Interviewer: The target is the EIIA component of a PTS family porter from Pasteurellaceae, possibly one domain of it. What are the two starting sequences?

Designer: The target and the starting binder are as follows.

Target: MKFTELLTPETIRQGMISSSKKRVFESIARIVEEQLHMENGEQCCFDCLFTREKLGNSGLGGGVAMPKGRLPNGGKPIGVFIQLESPIDYDAADKREVDLIFAVLVPENMCGDYVQYLPTLAENLVDKSLCKQLRAAKSADEIWGVFSHYDQCESEEIEADEEDSPSLAPESGSEE

Starting binder, the first parent: SIYLYYYLVEKLVELQRYLVRFFPDEIDRSDDRRRNRELYKLIVIVDEAIYEIIMRLKRFFFGN

Co-folded model of the target and the binder:
Amino acid sequence: MKFTELLTPETIRQGMISSSKKRVFESIARIVEEQLHMENGEQCCFDCLFTREKLGNSGLGGGVAMPKGRLPNGGKPIGVFIQLESPIDYDAADKREVDLIFAVLVPENMCGDYVQYLPTLAENLVDKSLCKQLRAAKSADEIWGVFSHYDQCESEEIEADEEDSPSLAPESGSEE
Amino acid sequence: SIYLYYYLVEKLVELQRYLVRFFPDEIDRSDDRRRNRELYKLIVIVDEAIYEIIMRLKRFFFGN
Repeated sequence: MKFTELLTPETIRQGMISSSKKRVFESIARIVEEQLHMENGEQCCFDCLFTREKLGNSGLGGGVAMPKGRLPNGGKPIGVFIQLESPIDYDAADKREVDLIFAVLVPENMCGDYVQYLPTLAENLVDKSLCKQLRAAKSADEIWGVFSHYDQCESEEIEADEEDSPSLAPESGSEE
Repeated sequence: SIYLYYYLVEKLVELQRYLVRFFPDEIDRSDDRRRNRELYKLIVIVDEAIYEIIMRLKRFFFGN
């Protein structure tokens, strides 16, 4: 599962000013409601995110967090990425403030299809080179480009490995 | 019962907090970036597994 399969340029915020985790979750919920056009979707999304967070802090370390939520109704998974102008207290296990937040909202009827990809998504998100570029970005379009480039580089690397697969009978291995 | 449900949830949340607190300390002590990325992945796997158990308990006790 790639970042650009979850994100759109409209679900990215660069340089957001927020004072707390709760207010960030409120902002995420508002963005999701705008994209899904659900009545009371903001409150539903906030409740899902906040309740989930109480059962396990979403801080990944290094100033990065990946809050998660299960939506009762929705057509597809949706991601929201926020780069905060100033880091906030997050009570993360490494005690670092958080400035990069990637929220993932999955329809409850699709949770089994997507939950298996969350660990890999988190592993990619904490990549230090990626985070450096995300922090340096000056607009939502730049952030979109950073994620798009990261996803393209992974796809090209996978395709190159397949094309460069050795033949069935390598000649040097057969000599003895 | 409701009391058994809340007791089990409390213990699972305590377990999650215990595990998550030790992984970041171990990550900070390691220079191996590949090992650290595997530890971050494991933290998320454990967190999601504990959450899934809690949700199954909720369905069992409340039908939700």

Every pose, contact and effect on binding discussed here comes from a structure prediction model, not from a laboratory test.

Interviewer: Round 1 puts phenylalanine in place of Tyr40, glutamine in place of Tyr51 and threonine in place of Arg59, all in the binder's second helix. Relative to the parent, would that be expected to raise or lower binding?

Designer: Lower it, most likely; the parent stays. The contacts can't say why, because the model settles on no trustworthy placement for either version.

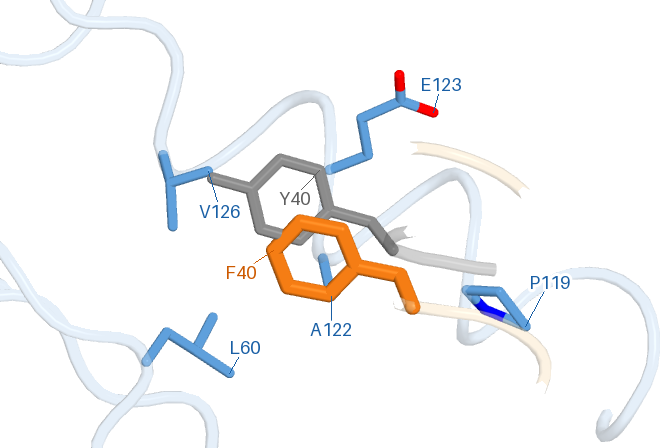
Phenylalanine in place of the binder's Tyr40, with the old side chain gray, the new one orange and the target's Leu60, Pro119, Ala122, Glu123 and Val126 blue. These views use one predicted model apiece and draw its polar contacts as dashes; the discussion ignores those that don't recur across predictions.

Interviewer: Round 2 puts arginine in place of Phe23, in the first helix, and arginine in place of Lys41, in the second. Does the pair damage the interface?

Designer: No, binding is predicted to improve, and this version becomes the parent. It also has a pose to read. Arg23 hydrogen-bonds to the backbone of the target's Gly59 and rests on Leu60. Arg41 forms a salt bridge with the target's Glu123, hydrogen-bonds to Thr120 and lies against Pro119. Arginine's positive charge plausibly suits Glu123, though the old lysine was positive too, and the round can't divide the credit.

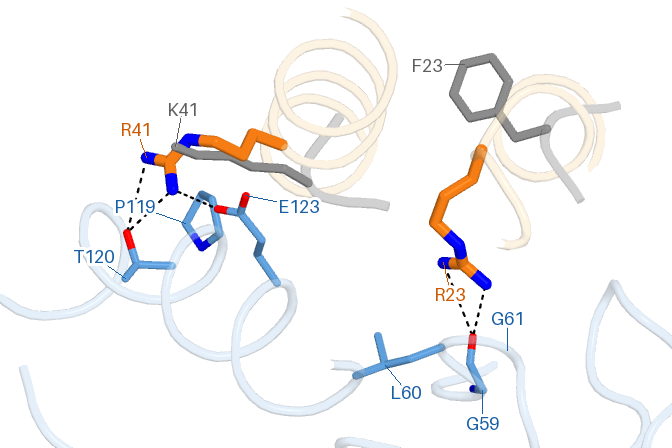
Arginine in place of the binder's Phe23 and Lys41, near the target's Gly59, Leu60, Gly61, Pro119, Thr120 and Glu123.

Interviewer: Round 3 puts leucine in place of Glu26, in the first helix, and leucine in place of Tyr40. Would you expect that to loosen the binder's hold on the target?

Designer: No, the predicted hold is about unchanged, and the parent stays. Glu26 gives up a salt bridge with the target's Lys128, and Leu26 finds no steady partner. Tyr40 hydrogen-bonds to the backbone of Leu60 and touches Ala122, Glu123 and Val126; Leu40 keeps only Ala122 and Val126. In exchange, the binder's Pro24 now meets Ala93 and Asp94, which may offset the losses, although Asp28 also comes close to the like-charged Asp94.

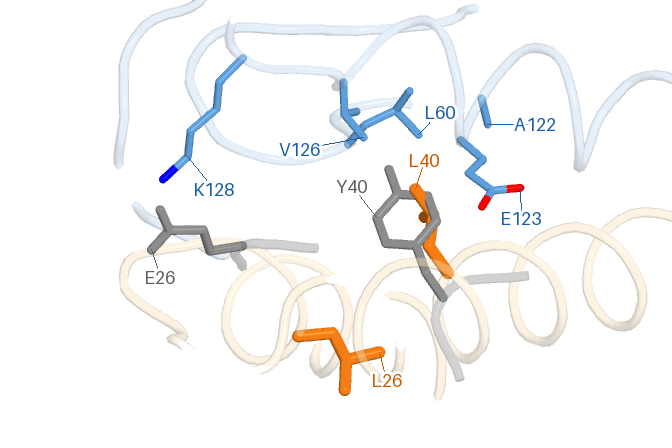
Leucine in place of the binder's Glu26 and Tyr40, near the target's Leu60, Ala122, Glu123, Val126 and Lys128.

Interviewer: Round 4 is a single substitution, threonine in place of Tyr40. My supervisor wants to know: is this a better binder than the parent?

Designer: Yes, it's the better binder by prediction, and it becomes the parent. Thr40 loses tyrosine's hydrogen bond to the Leu60 backbone and its contact with Glu123, but still touches the target's Leu60, Ala122 and Val126. Elsewhere, the binder's Arg33 now lies against Lys128 and Val44 against Leu118, while Glu26 no longer packs on Lys128. One inference is that a smaller side chain at 40 lets its neighbors sit closer.

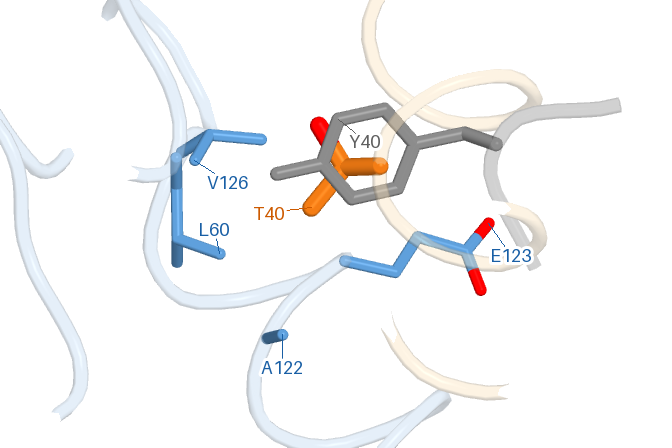
Threonine in place of the binder's Tyr40, near the target's Leu60, Ala122, Glu123 and Val126.

Interviewer: Round 5 puts glutamine in place of Arg21, in the first helix, and glutamine in place of Glu52, in the second. I only have budget for variants that improve binding. Does this one qualify?

Designer: It qualifies; predicted binding goes up, and this is the new parent. The contacts don't explain it. Position 21 has no steady contact before or after, and Glu52 trades a salt bridge with the target's Arg70 for Gln52's faint touch on Arg70 and Val115.

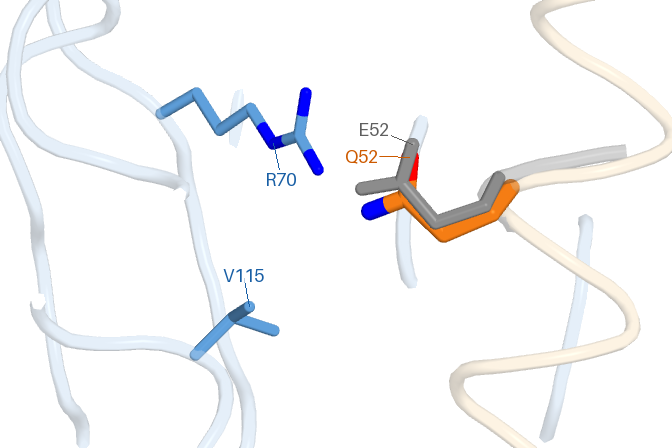
Glutamine in place of the binder's Glu52, near the target's Arg70 and Val115.

Interviewer: Round 6 puts leucine in place of Pro24 and returns glutamate in place of Gln52. Would binding be expected to rise or fall?

Designer: Neither; it is predicted to stay about level, so the parent stays. Leu24 gains contact with the target's Ala93 and Asp94, where Pro24 has none, and Glu52 recovers the salt bridge with Arg70. Against that, the binder's Ile27 and Asp28 lose their contacts with Lys128, and Arg37 loses its salt bridge with Glu123. The gains and losses may simply cancel.

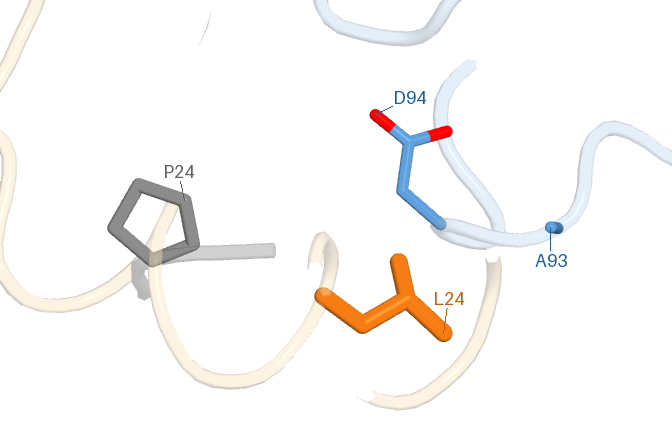
Leucine in place of the binder's Pro24, near the target's Ala93 and Asp94.

Interviewer: Round 7 puts serine in place of Arg23, valine in place of Ile45 and glutamate in place of Asp47. Does this damage the interface?

Designer: Yes, binding is predicted to suffer, and the parent stays. Asp47, in the second helix, has salt bridges with the target's Arg52 and Lys68; Glu47 only grazes them and Asn57. Arg23 loses its hydrogen bond to the Leu60 backbone, while Val45 still touches Pro119 as Ile45 does. The binder's Asp28 and Arg37 also lose salt bridges, with Lys128 and Glu123. Lost charge pairing is a likely contributor, but no single substitution can be blamed.

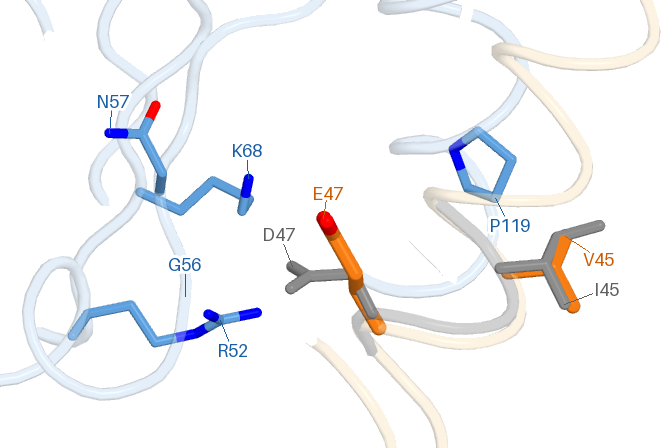
Glutamate in place of the binder's Asp47 and valine in place of Ile45, near the target's Arg52, Gly56, Asn57, Lys68 and Pro119.

Interviewer: Round 8 is tryptophan in place of Tyr51, in the second helix. Would it loosen the hold?

Designer: Yes, the model expects it to loosen, and the parent stays. The contacts give little reason: both side chains lie against the target's Arg52, Leu55 and Arg70, and the backbone of the binder's Asp25 even gains a hydrogen bond to Arg96. Tryptophan's larger size may suit the spot less well.

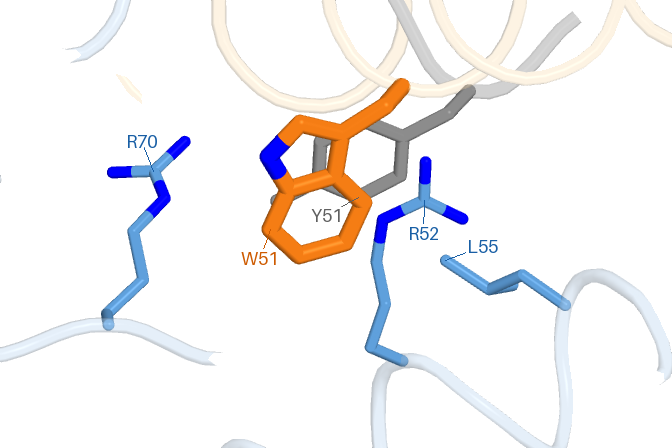
Tryptophan in place of the binder's Tyr51, near the target's Arg52, Leu55 and Arg70.

Interviewer: Round 9 puts isoleucine in place of Val13, leucine in place of Arg23, tyrosine in place of Arg33 and tyrosine in place of Thr40. Is it a better binder than the parent?

Designer: No, it's a far poorer binder by prediction, and the parent stays. The model no longer offers a reliable pose, so there are no new contacts to compare. In the parent, Arg23 hydrogen-bonds to the Leu60 backbone, Arg33 lies on Lys128 despite their like charges, and Thr40 touches Leu60, Ala122 and Val126. Tyrosine's bulk at 40 may contribute, but the blame can't be divided.

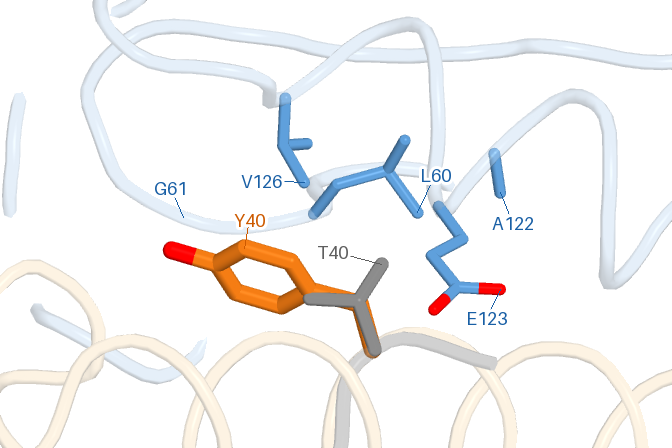
Tyrosine in place of the binder's Thr40, near the target's Leu60, Gly61, Ala122, Glu123 and Val126.

Interviewer: Round 10 puts methionine in place of Arg23, glutamate in place of Asp28, tyrosine in place of Thr40 and glutamate in place of Arg56. Does it qualify for a budget limited to improvements?

Designer: It doesn't; predicted binding falls a long way, and the parent stays. Again no dependable pose emerges. The parent's Arg23 bond to the Leu60 backbone, Asp28 salt bridge with Lys128 and Thr40 contacts can't be confirmed in the variant, while Arg56 has no steady contact to lose. Tyrosine at 40 is again a suspect, not a proven cause.

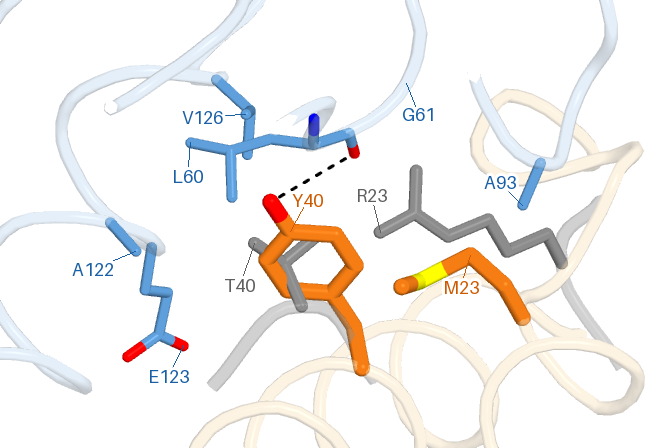
Tyrosine in place of the binder's Thr40 and methionine in place of Arg23, near the target's Leu60, Gly61, Ala93, Ala122, Glu123 and Val126.

Interviewer: Round 11 puts serine in place of Val20, leucine in place of Pro24, leucine in place of Glu48 and glutamate in place of Gln52. Raise or lower?

Designer: Raise it, most likely; this is the new parent. Glu48, in the second helix, has a salt bridge with the target's Arg52 and touches Val115 and Leu118. Leu48 gives up the charge pair but lies against Lys68, Val115, Leu118 and Pro119. Leu24 reaches Ala93 and Asp94, Glu52 pairs with Arg70, and Ser20 only brushes Ala93. The binder's Arg33 also gains a salt bridge with Asp127, while Asp28 loses its own with Lys128. A greasy side chain at 48 plausibly suits its greasy neighbors, but the gain belongs to the set.

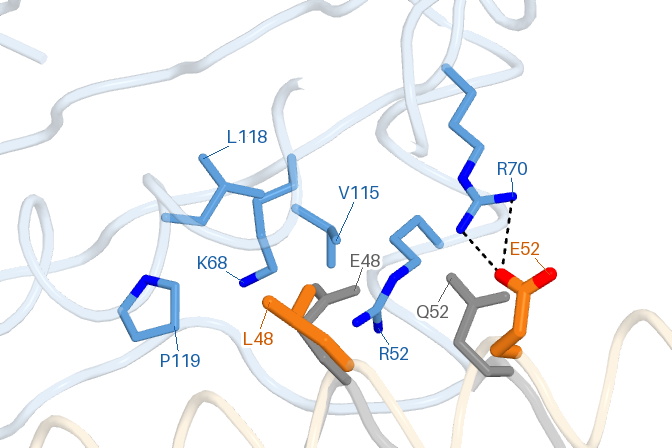
Leucine in place of the binder's Glu48 and glutamate in place of Gln52, near the target's Arg52, Lys68, Arg70, Val115, Leu118 and Pro119.

Interviewer: Round 12 puts glutamine in place of Arg37 and tryptophan in place of Arg41, both in the second helix. Does that damage the interface?

Designer: Yes, binding is predicted to suffer, and the parent stays. Arg37 forms salt bridges with the target's Glu123 and Asp127 and hydrogen-bonds to Asn124 and the Glu123 backbone. Gln37 keeps only the backbone bond and its packing against Glu123. Position 41 touches Pro119 either way. Glutamine's lack of charge probably matters, though tryptophan may share the blame.

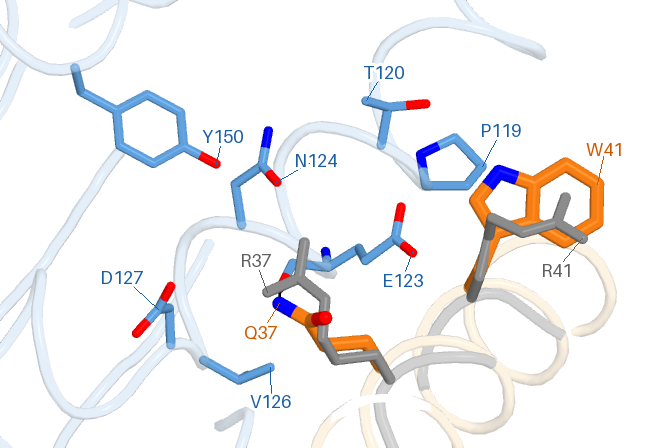
Glutamine in place of the binder's Arg37 and tryptophan in place of Arg41, near the target's Pro119, Thr120, Glu123, Asn124, Val126, Asp127 and Tyr150.

Interviewer: Round 13 puts alanine in place of Val44 and leucine in place of Glu52. Would that loosen the hold?

Designer: Yes, by a large margin in the prediction; the parent stays. Ala44 still touches the target's Pro119, as Val44 does, but Leu52 loses the salt bridge with Arg70 and finds no steady partner. The binder's Leu48 also lets go of Lys68 and Pro119. Losing a negative charge beside Arg70 may hurt, but the two substitutions aren't separated.

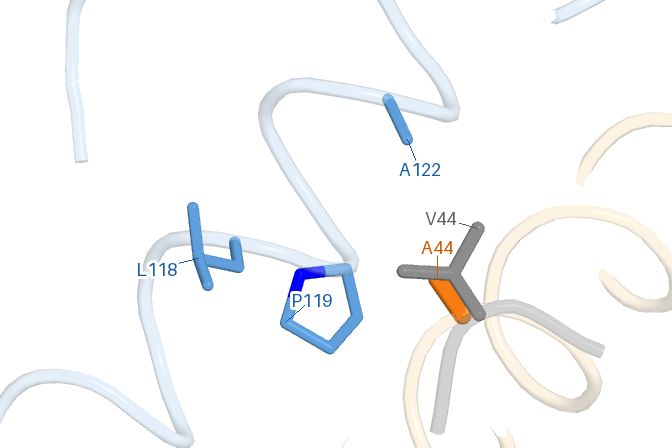
Alanine in place of the binder's Val44, near the target's Leu118, Pro119 and Ala122.

Interviewer: Round 14 puts glycine in place of Ser1, in the loop at the start of the chain, phenylalanine in place of Arg23 and serine in place of Arg56. Better binder than the parent?

Designer: Yes, a far better binder by prediction, and the new parent. The substituted positions don't show why: Phe23 loses arginine's hydrogen bond to the Leu60 backbone and gains no steady contact, and positions 1 and 56 have none before or after. The visible gains lie elsewhere in the first helix. The binder's Arg17 forms a salt bridge with the target's Asp91 and bonds to its backbone, and Gln16 bonds to the Asn57 backbone. Tyr51 loses touch with Arg70.

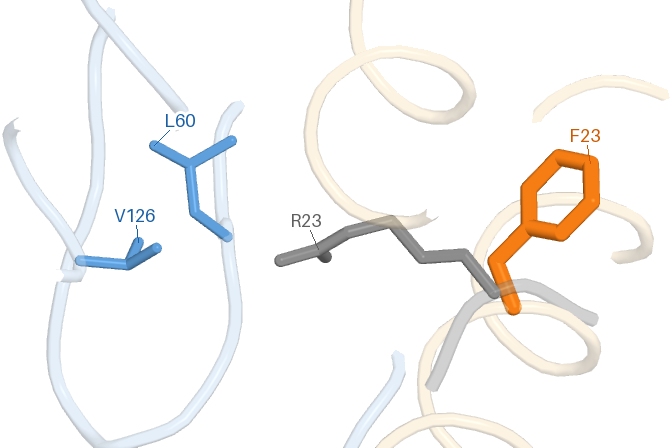
Phenylalanine in place of the binder's Arg23, near the target's Leu60 and Val126.

Interviewer: Round 15 is methionine in place of that Arg17. Does it qualify as an improvement?

Designer: It doesn't; predicted binding is about flat, and the parent stays. Arg17 loses its salt bridge with Asp91 and its bonds to the Asp91 and Ala92 backbones, but Met17 lies against the target's Asn57 and Ala93. Greasy contact may make up for the lost charge pairing.

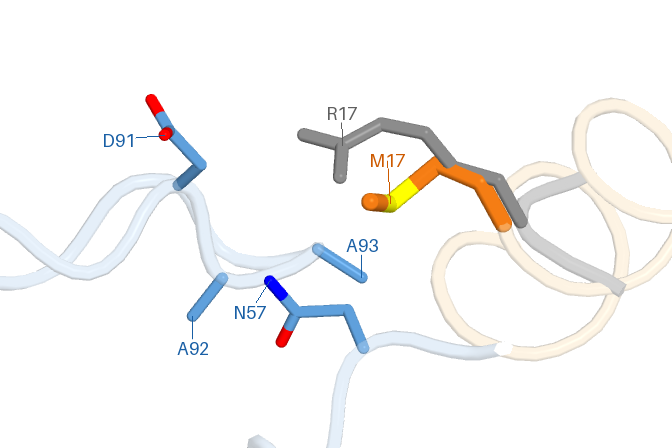
Methionine in place of the binder's Arg17, near the target's Asn57, Asp91, Ala92 and Ala93.

Interviewer: Round 16 puts valine in place of Ser20 and glutamate in place of Leu48. Raise or lower?

Designer: Neither; binding is predicted to stay about the same, as does the parent. Glu48 forms salt bridges with the target's Arg52 and Arg70 and still touches Val115 and Leu118, but loses Pro119. Val20 rests more firmly on Ala93 than Ser20. New charge pairs may balance the lost greasy contact.

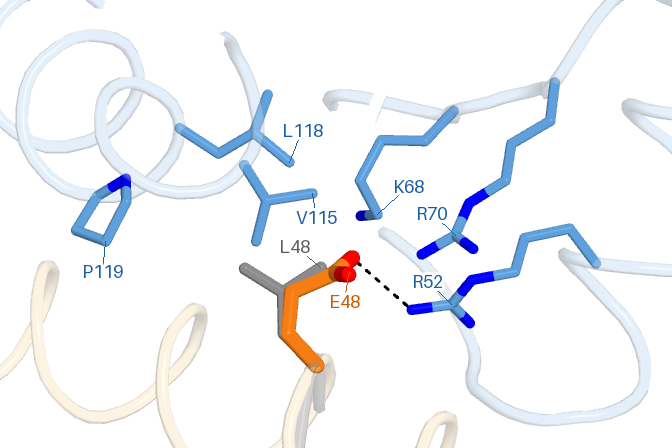
Glutamate in place of the binder's Leu48, near the target's Arg52, Lys68, Arg70, Val115, Leu118 and Pro119.

Interviewer: Round 17 is arginine in place of Gln21. Does it damage the interface?

Designer: No, predicted binding roughly holds, and the parent stays. Both side chains touch the target's Ala93, but Arg21 sits near the like-charged Lys95. Any cost from that repulsion may be offset by nearby shifts, such as the binder's Arg17 reaching Ala93.

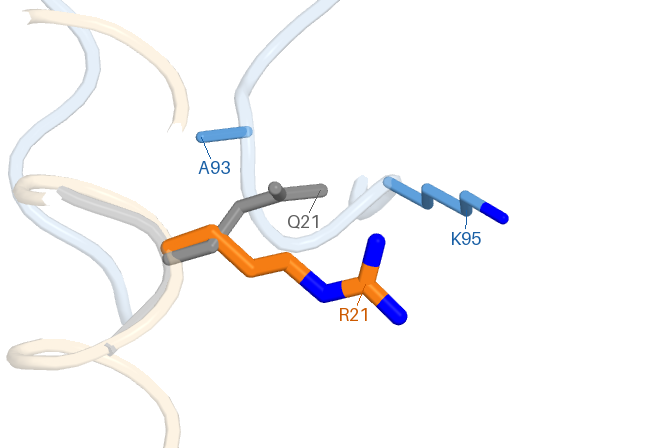
Arginine in place of the binder's Gln21, near the target's Ala93 and Lys95.

Interviewer: Round 18 puts valine in place of Arg17, histidine in place of Gln21, tyrosine in place of Asp28 and proline in place of Arg37. Would it loosen the hold?

Designer: Yes, very much so by prediction; the parent stays. Pro37 keeps contact with the target's Glu123 but loses every salt bridge and hydrogen bond of Arg37, and Val17 loses arginine's links to Asp91 and Ala92. There are gains: His21 bonds to the Ala93 backbone, and Tyr28 bonds to Asp94 and the Gly62 backbone. They evidently don't compensate. The lost positive charge at 37 is a likely factor, not an isolated one.

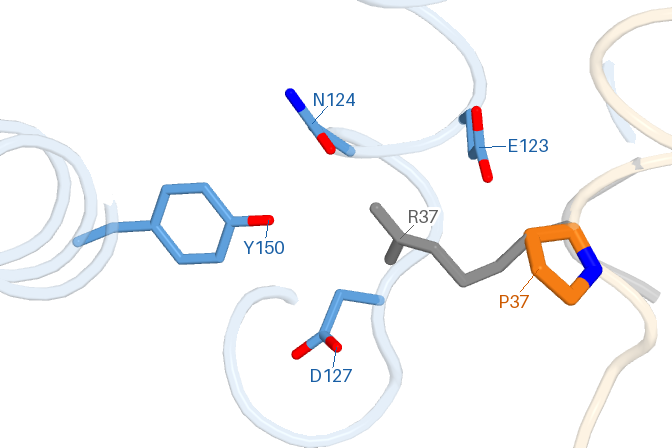
Proline in place of the binder's Arg37, near the target's Glu123, Asn124, Asp127 and Tyr150.

Interviewer: Round 19 puts lysine in place of Asp31, in the loop between the helices, aspartate in place of Arg41, lysine in place of Val44 and threonine in place of Ile54. Better than the parent?

Designer: No, far poorer by prediction, and the parent stays. The model finds no pose worth trusting. In the parent, Arg41 pairs with the target's Glu123, Val44 lies on Leu118 and Pro119, and Ile54 touches Leu55; Asp31 merely grazes Lys128. An acid at 41 would probably repel Glu123, and a charge at 44 would sit poorly among greasy residues, but the round can't rank these faults.

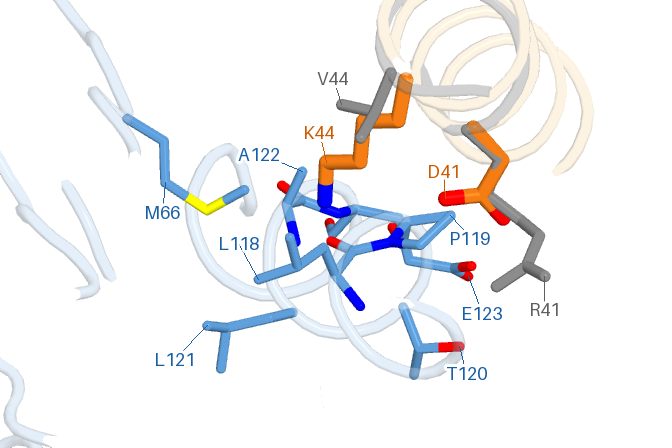
Lysine in place of the binder's Val44 and aspartate in place of Arg41, near the target's Met66, Leu118, Pro119, Thr120, Leu121, Ala122 and Glu123.

Interviewer: That was the last round. Which design stands as the best?

Designer: The parent from round 14, predicted to bind far better than the starting design.

Final binder: GIYLYYYLVEKLVELQRYLSQFFLDEIDRSDDRRRNRELTRLIVIVDLAIYEIIMSLKRFFFGN

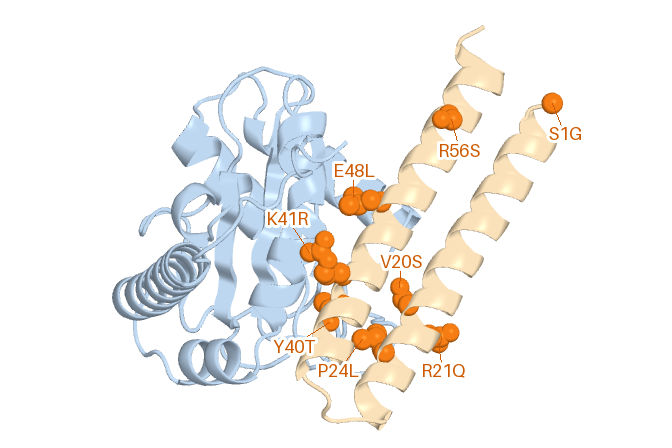
The whole final complex, with the target pale blue, the binder pale orange and the side chains that differ from the starting design shown as orange spheres.

Interviewer: So what does this target want from a binder?

Designer: The predictions favor a second helix that carries most of the interface. At 37 and 41 they favor arginine, facing the target's Glu123, with Asp127 also in reach of 37. Every replacement tried at either position in a posed parent scores worse, though always alongside other substitutions. At 44, valine fits the greasy patch of Leu118 and Pro119; alanine and lysine appear only in much weaker combinations.

Position 40 favors something small. Threonine beats tyrosine on its own, and both rounds that bring tyrosine back fare far worse, in mixed company. At 51, tyrosine beats tryptophan on its own. Asp47 pairs with Arg52 and Lys68, and the one round that lengthens it to glutamate is worse.

Some positions are more forgiving. Position 48 accepts leucine or glutamate, since the target offers both greasy and positive partners there. Position 52 tolerates glutamate or glutamine near Arg70, while leucine appears only in a much weaker pair. In the first helix, arginine and methionine are level at 17, as are glutamine and arginine at 21, and leucine at 24 gives useful contact with Ala93.

Position 23 is the puzzle: arginine arrives in one gain, and phenylalanine replaces it in a larger one without touching the target steadily. I'd draw no firm rule there.

What to avoid, on these predictions, is losing positive charge opposite Glu123, adding bulk at 40 or 51, and putting charge into the greasy patch at 44.